# Designing an antibody Fv against a bacterial PIN domain nuclease

This site on a bacterial toxin-antitoxin PIN domain nuclease poses a mixed chemical problem. Its helices and loops place greasy side chains beside acidic and basic ones, so a binder must cover nonpolar surface without leaving buried charges unpaired.

Target sequence: MRQVIDASVVLAWLLAERGGEAIEADGGPYCLSSVNLAEVLTKSVDRGLAVGEVMRLMKRLPIEHHDYARDDAALSAELRTATRVHGLSLGDRACLALGERLQLRVLTADAAWAAFDLGIDVHLIR

Starting Fv: VH: QVQLVQSGAEVKKPGSSVKVSCKASGYISTNYFMHWVRQAPGQGLEWIGYINIYSGEAEYNQKFKDKATITADESTNTAYMELSSLRSEDTAVYYCARFDSERDYWGQGTLVTVSS VL: DIQMTQSPSTLSASVGDRVTITCSASSSVKFFHWYQQKPGKAPKLLIYTIDDLFSGVPARFSGSGSGTEFTLTISSLQPDDFATYYCHQRNQQPWTFGQGTKVEVK

Modelled complex:
């Protein structure tokens, strides 16, 4: 099933955390915003992991990489009002904006995303 | 080419401390972690911890948290590991290493012998 | 802590043999590596991220596995391959190594 994933889902898979098995090599494709890729890589570096090692491991997944485009910026801004009180970052809104633009389900490990209705199909991996 | 050169072998008495150095030379990347790994005689490898040379932040294996102190001097591209309250079981070869996804660099090792 | 357990601890083999070494992790890992170490030398990276051969490593070496079970295979053992092999994980701190598998002359 073609669907959008956020950084938390990729990290759960990379770190072999509970729920990470929701994405698999024979699943997807999984659409990932370049903003969320940057988030994954940054958090991996903070854990002492090399960027190249992380990227090589991610090649095992059928990831469809999407640049953060002008339309995503507009959608991200429109989401600000509904998401501000729930603490969603610019990166989180970039993920949701991609889901809206592609008209796809968005997977996340962050339960806060399921606490409100954005008109975007959000699904928790655990 | 990155080369890791460690300080020489040390013979120490129980209860003393030792400071091992590891100097990196050659091309230096911006996101640089220096790891320390030990190997007791006839034994396997144990990860001690690492330091980010640019930030000075270190992370430790809990087993070594009260034994080892890892520091760095970014101006000389040198990492240090100090071992305190030495005991005979601290006798080992101590390696510095850089786990780069494109290159794996190891120092030559520093033998620390603790004997009375 | 993620414990890495290798089997066998020691393996006697002859040149030309197919050698298989296994590593079990106490929980699932993805950042998984194999190292080779010869006496008096620092370890050398052999295979990274489960099955990617490090530069300059001969094609007779291969890695496989997923989850908690991993395998290093030497398809036709050569004289240069008598060494100790360690598995290593970087999924969870502390980063841990297996206890080692010594491959020695039969």
């Amino acid at each position: 099933m073609r669907q959008v994933i956020d950084a938390s889902v990729v990290l759960a898979w990379l770190l072999a955390e509970r729920g990470g098995e929701a994405i698999e090599a024979d699943g997807g494709p999984y659409c990932l915003s370049s903003v969320n890729l940057a988030e994954v890589l940054t958090k991996s570096v903070d854990r002492g992991l090399a960027v190249g090692e992380v990227m090589r491991l991610m090649k095992r997944l059928p990831i469809e990489h999407h640049d953060y485009a002008r339309d995503d910026a507009a959608l991200s801004a429109e989401l600000r009002t509904a998401t501000r009180v729930h603490g969603l970052s610019l990166g989180d809104r970039a993920c949701l904006a991609l889901g809206e633009r592609l008209q796809l389900r968005v997977l996340t490990a962050d339960a806060a995303w399921a606490a409100f209705d954005l008109g975007i199909d959000v699904h928790l991996i655990r | 080419q990155v080369q890791l050169v460690q300080s020489g072998a040390e013979v120490k008495k129980p209860g003393s401390s030792v400071k091992v150095s590891c100097k990196a030379s050659g091309y230096i990347s911006t996101n640089y972690f220096m790891h320390w790994v030990r190997q007791a005689p006839g034994q396997g490898l144990e990860w001690i911890g690492y330091i980010n040379i640019y930030s000075g932040e270190a992370e430790y294996n809990q087993k070594f948290k009260d034994k080892a102190t890892i520091t760095a001097d970014e101006s000389t591209n040198t990492a240090y590991m100090e071992l305190s309250s030495l005991r005979s079981e601290d006798t080992a070869v101590y390696y510095c290493a850089r786990f780069d996804s494109e290159r794996d660099y190891w120092g030559q090792g520093t033998l620390v012998t603790v004997s009375s | 802590d993620i414990q890495m357990t290798q089997s066998p601890s020691t393996l006697s083999a002859s040149v030309g043999d197919r050698v298989t070494i296994t590593c079990s992790a106490s929980s699932s890992v993805k950042f998984f590596h194999w190292y080779q170490q010869k006496p008096g030398k620092a370890p050398k990276l052999l295979i990274y991220t489960i099955d990617d051969l490090f530069s300059g490593v001969p094609a007779r070496f291969s890695g496989s596995g997923s989850g908690t079970e991993f395998t290093l295979t030497i398809s036709s053992l050569q004289p240069d391959d008598f060494a100790t092999y360690y598995c290593h994980q970087r999924n969870q701190q502390p980063w841990t190594f297996g206890q080692g598998t010594k491959v020695e002359v039969k």

Residues are numbered sequentially along each chain, not by an antibody scheme. All structures and outcomes here are computed, and real binding may differ. Each candidate is built from and compared with the reference, the best design so far.

## Candidate 1

What does heavy-chain F33Y+S101T with light-chain F31G do to the starting design?

Prediction: It binds worse in the model, and the reference stays. Light-chain Phe31 in CDR-L1 lies against target Leu14, Leu49, Glu53, Val54 and Leu57, whereas glycine only grazes Glu53 and Leu57. Heavy-chain Tyr33 adds a hydrogen bond to the target Val45 backbone, and heavy-chain residue 101 shifts from target Glu53 to Gly52. Uncovering the hydrophobic patch probably outweighs the new bond.

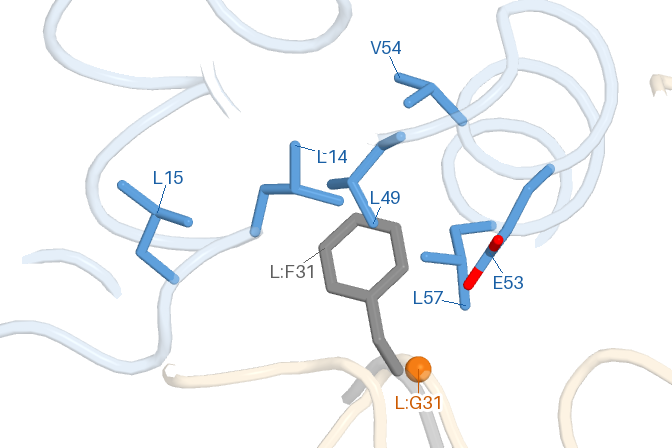
Light-chain F31G near target Leu14, Leu49, Val54 and Leu57, with the old side chain gray, the new one orange and target residues blue. The close-ups each come from a single predicted structure, whose polar contacts are dashed; the text counts only contacts that most of the models share.

## Candidate 2

How does light-chain F31V+N91F fare?

Prediction: It scores far below the reference. Valine is hydrophobic but has less reach than the ring it replaces, and phenylalanine cannot make the hydrogen bond from light-chain Asn91 in CDR-L3 to the target Leu14 backbone. Either change could matter, but the model finds no reliable binding arrangement, so the new contacts are unknown.

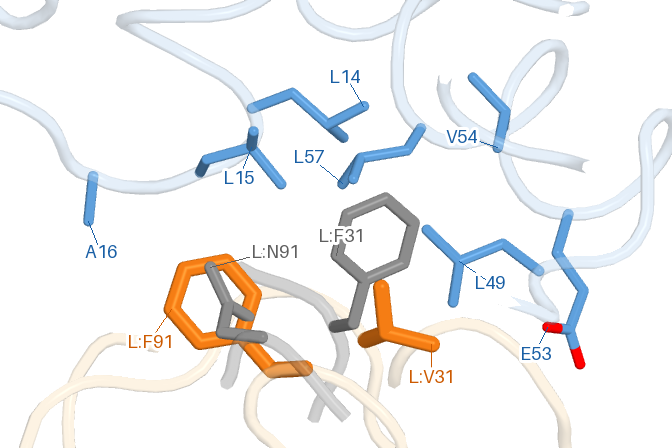
Light-chain F31V+N91F with target Leu14, Leu49, Val54 and Leu57.

## Candidate 3

What follows from light-chain S28G+R90Y?

Prediction: The modelled interaction gets weaker. Light-chain Arg90 in CDR-L3 forms a salt bridge with target Glu53. Tyrosine hydrogen-bonds to that glutamate and rests on target Leu49, but supplies no countercharge, which may explain the decline. Light-chain residue 28 only brushes target Ala16 before and after.

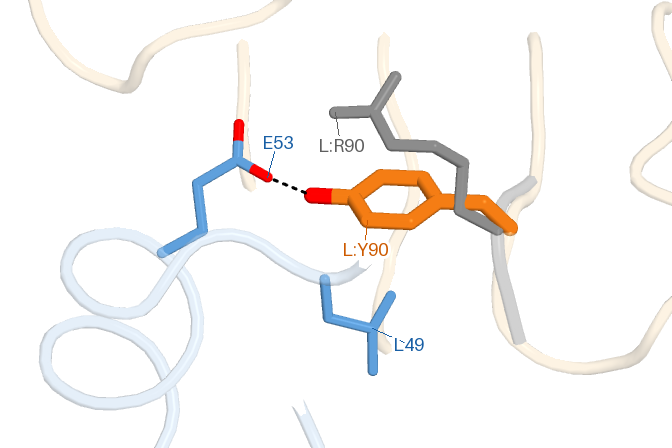
Light-chain R90Y with target Leu49 and Glu53.

## Candidate 4

Does light-chain K30T+I50V help or hurt?

Prediction: It is expected to hurt. Light-chain Lys30 in CDR-L1 hydrogen-bonds to the target Trp13 backbone and lies along Trp13 and Leu57. Threonine bonds to the target Leu14 backbone instead and loses that packing. In CDR-L2, valine largely withdraws from target Arg60, which light-chain Ile50 covers. Shorter side chains seem to cost more than is recovered by new polar contacts from light-chain Thr49 and Asp52 to that arginine.

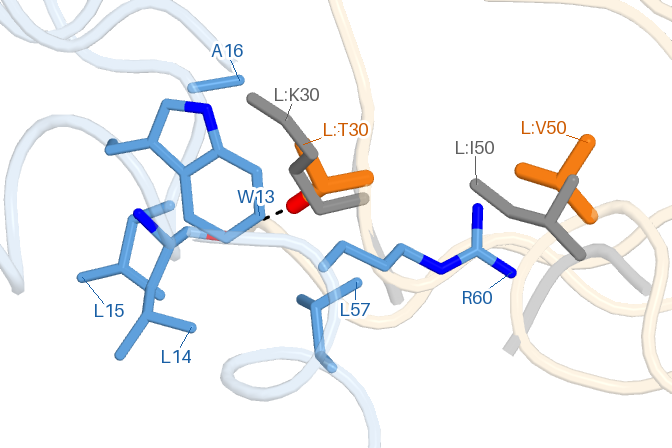
Light-chain K30T+I50V with target Trp13, Leu14, Leu57 and Arg60.

## Candidate 5

What is the effect of heavy-chain F33L+S101G?

Prediction: This pair is predicted to bind better and becomes the reference. In CDR-H3, heavy-chain Ser101 rests against target Glu53, while glycine makes a backbone hydrogen bond to target Arg56. Glycine's flexibility may let the loop present its backbone to the arginine. In CDR-H1, leucine keeps the phenylalanine's contact with target Gly48 but loses Val45. Neither mutation is tested alone.

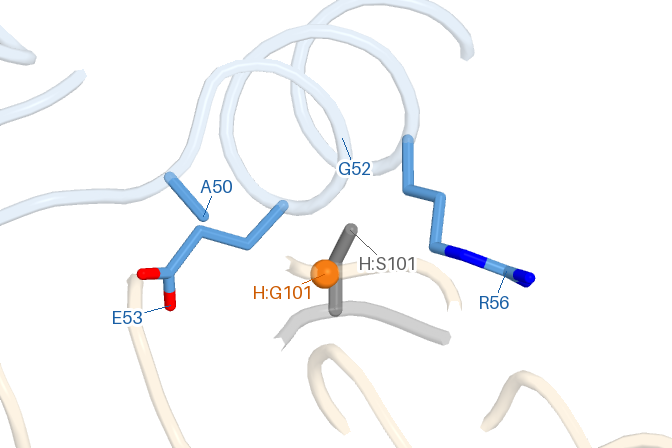
Heavy-chain S101G with target Glu53 and Arg56.

## Candidate 6

How does heavy-chain F99Y+D100E compare?

Prediction: It scores about level with the reference and is not kept. Both CDR-H3 positions only skim target Ala50 before and after, and residue 100 gives up a faint contact with target Gly52. Heavy-chain Glu102 also loses a salt bridge to target Arg56, with no evident cost.

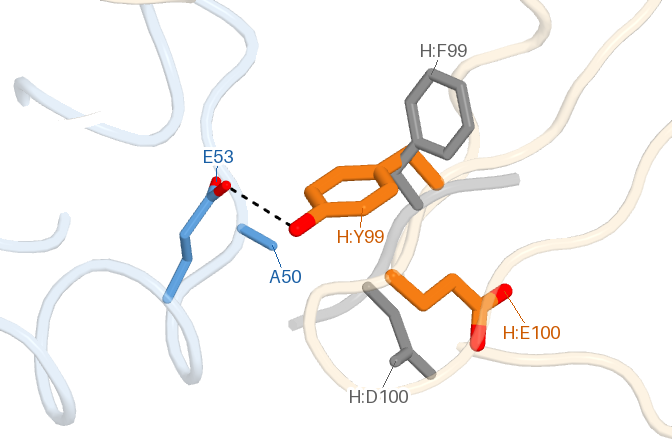
Heavy-chain F99Y+D100E with target Ala50 and Glu53.

## Candidate 7

What happens with light-chain Y48D+D52S?

Prediction: The modelled interaction gets stronger, making this the new reference. Light-chain Tyr48, a framework residue, lies against target Glu53 and Arg56. Aspartate forms a salt bridge with Arg56, while serine in CDR-L2 gives up the one made by light-chain Asp52. Position 48 may be the better place for the negative charge, despite its closeness to acidic target Glu53. Backbone-mediated bonds from light-chain Thr49 to target Arg60 and light-chain Gln93 to target Arg47 are lost.

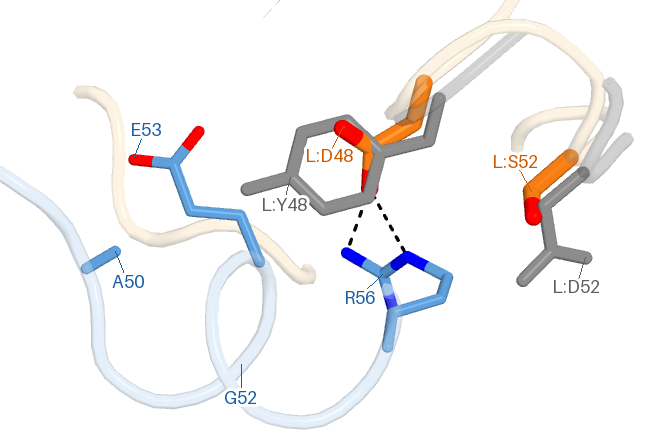
Light-chain Y48D+D52S with target Glu53 and Arg56.

## Candidate 8

Where does light-chain S28E+F31W land?

Prediction: It is far inferior by the score. Tryptophan may be too bulky for the patch that light-chain Phe31 covers, and glutamate adds charge at a position that only brushes target Ala16. The model cannot place this complex with confidence, so both explanations are tentative.

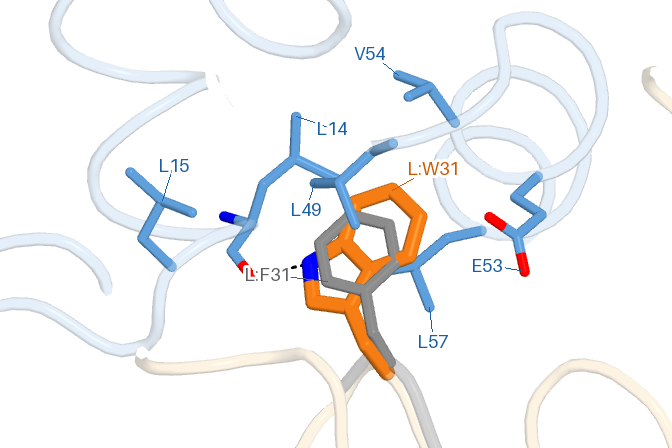
Light-chain F31W with target Leu14, Leu49, Val54 and Leu57.

## Candidate 9

What does light-chain H33Q+T49W do?

Prediction: It is expected to hurt greatly. Light-chain His33 in CDR-L1 hydrogen-bonds to target Glu53, while glutamine makes no lasting contact. In CDR-L2, tryptophan spreads over target Glu53, Arg56 and Leu57 and makes a backbone bond to Arg60, but loses the threonine's hydrogen bond to Arg56. Light-chain Lys30 also loses its bond to target Trp13 and its packing on Leu57. Added bulk appears to be a poor exchange for these interactions.

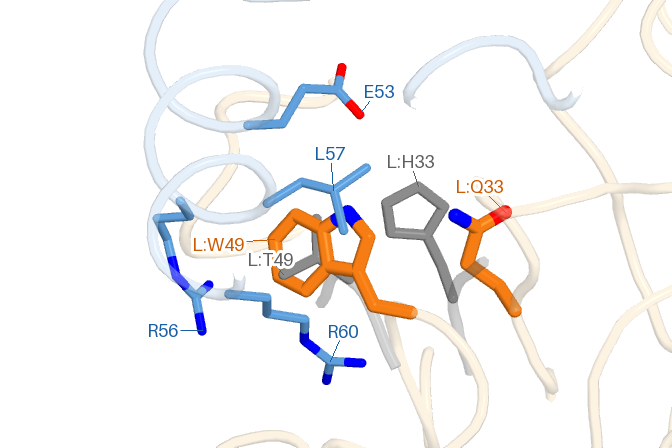
Light-chain H33Q+T49W with target Glu53, Arg56, Leu57 and Arg60.

## Candidate 10

How does heavy-chain F99Y fare alongside light-chain F54G+W95F?

Prediction: The combination scores above the reference and replaces it. Where heavy-chain Phe99 only skims target Ala50, tyrosine sits against Ala50 and Glu53 and hydrogen-bonds to Arg56. Light-chain residue 54 has no lasting target contact either way, and light-chain residue 95 in CDR-L3 eases away from target Gly48. Light-chain Gln93 regains its bond to target Arg47, and light-chain Asp48 no longer crowds target Glu53. The tyrosine plausibly contributes, but it makes no such contacts in candidate 6, so its surroundings seem to matter.

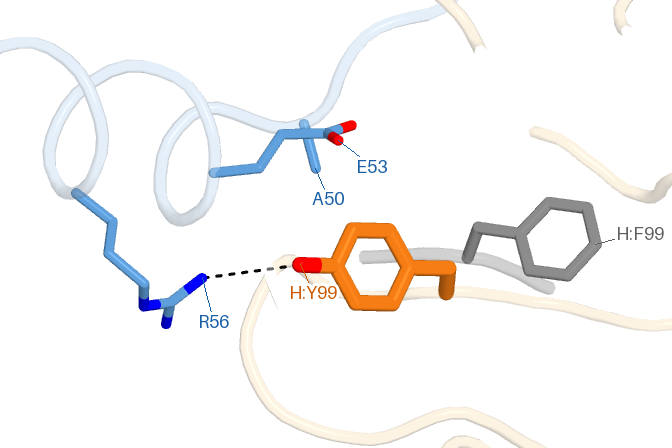
Heavy-chain F99Y with target Ala50, Glu53 and Arg56.

## Candidate 11

What comes of light-chain D48E+R90S?

Prediction: It is predicted to bind much worse. Glutamate preserves the framework salt bridge to target Arg56, but serine cannot replace the one from light-chain Arg90 to target Glu53. Hydrogen bonds from light-chain His33 to target Glu53 and light-chain Thr49 to target Arg56 also vanish. Leaving Glu53 without these partners is the likeliest cause, though the longer acid may contribute.

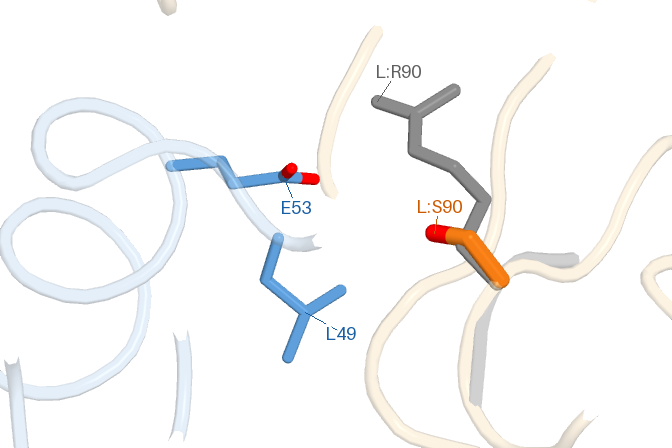
Light-chain R90S with target Leu49 and Glu53.

## Candidate 12

How does heavy-chain G101S with light-chain F31S+I50V compare?

Prediction: The modelled interaction gets much weaker. Light-chain Ser31 hydrogen-bonds to target Glu53 but abandons the hydrophobic patch. Heavy-chain Ser101 touches target Gly52 in place of glycine's bond to Arg56, and heavy-chain Tyr99 loses its packing and hydrogen bond. A restored salt bridge from heavy-chain Glu102 to target Arg56 apparently cannot offset these losses. Light-chain residue 50 is marginal before and after.

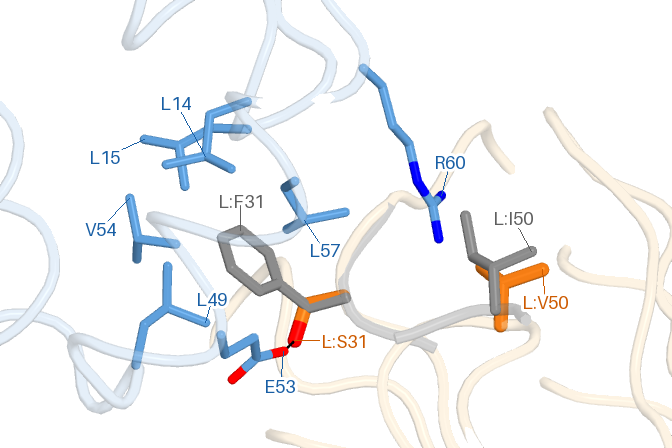
Light-chain F31S+I50V with target Leu14, Leu49, Glu53, Leu57 and Arg60.

## Candidate 13

What is expected of heavy-chain Y99F with light-chain R90S?

Prediction: It scores far below the reference. Without its hydroxyl, heavy-chain residue 99 loses the bond to target Arg56 and only skims Ala50. Light-chain Ser90 again forfeits the salt bridge to target Glu53. Bonds from heavy-chain Gly101 to target Arg56 and light-chain Asn91 to target Leu14 disappear too. Sharing R90S with candidate 11 points to the missing arginine, without isolating it.

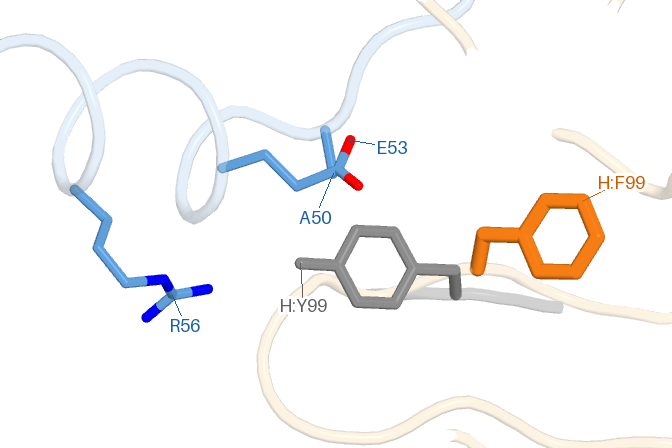
Heavy-chain Y99F with target Ala50, Glu53 and Arg56.

## Candidate 14

What does heavy-chain G101D with light-chain K30L+D48Y do?

Prediction: It is far inferior by the score. Light-chain Leu30 contacts target Trp13, Leu14 and Leu57 but lacks the lysine's hydrogen bond. Target Arg56 gains a bond from light-chain Ser52 while losing its salt bridge to light-chain residue 48 and its bonds to heavy-chain residues 99 and 101. Heavy-chain Asp101 simply rests on target Gly52. As in candidate 12, a side chain at 101 may displace the neighbouring tyrosine.

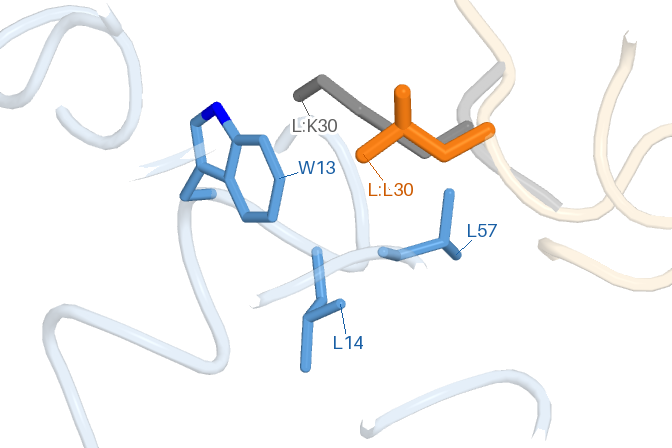
Light-chain K30L with target Trp13, Leu14 and Leu57.

## The final design

Candidate 10 is the best overall and is predicted to bind far better than the start, with a confidently modelled interface. It carries heavy-chain F33L+F99Y+S101G and light-chain Y48D+D52S+F54G+W95F.

Final Fv: VH: QVQLVQSGAEVKKPGSSVKVSCKASGYISTNYLMHWVRQAPGQGLEWIGYINIYSGEAEYNQKFKDKATITADESTNTAYMELSSLRSEDTAVYYCARYDGERDYWGQGTLVTVSS VL: DIQMTQSPSTLSASVGDRVTITCSASSSVKFFHWYQQKPGKAPKLLIDTIDSLGSGVPARFSGSGSGTEFTLTISSLQPDDFATYYCHQRNQQPFTFGQGTKVEVK

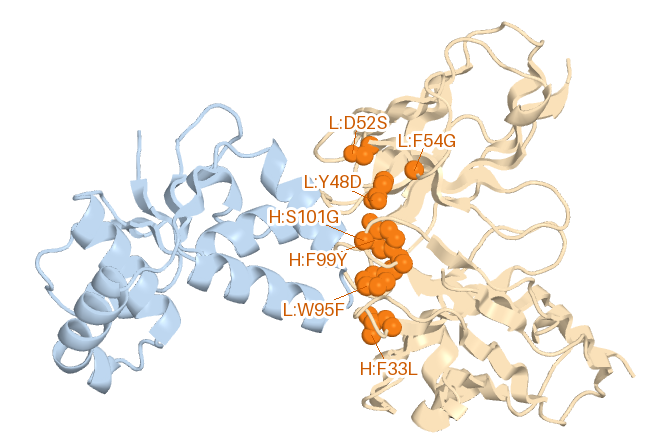
The whole final complex, with the target pale blue, the binder pale orange and side chains that differ from the start as orange spheres.

## What this target wants

Because the mutations come in groups, preferences at single positions are inferences. The predictions favor phenylalanine at light-chain 31, covering target Leu14, Leu49, Val54 and Leu57. Every candidate with a smaller or larger residue there scores lower.

They also favor well-placed partners for the target's charges. Glu53 pairs with light-chain Arg90 and His33, and Arg60 with light-chain Asp51. Arg56 takes an acid at light-chain 48, hydrogen bonds from light-chain Thr49 and heavy-chain Tyr99, and the backbone of heavy-chain Gly101. Around this core, light-chain Lys30, Asn91 and Gln93 bond to the target backbone at Trp13, Leu14 and Arg47, while heavy-chain Leu33 and Tyr50 cover target Gly48.

The predictions argue against resizing light-chain Phe31, neutralizing light-chain Arg90, adding a side chain at heavy-chain 101, or trading established polar contacts for hydrophobic bulk.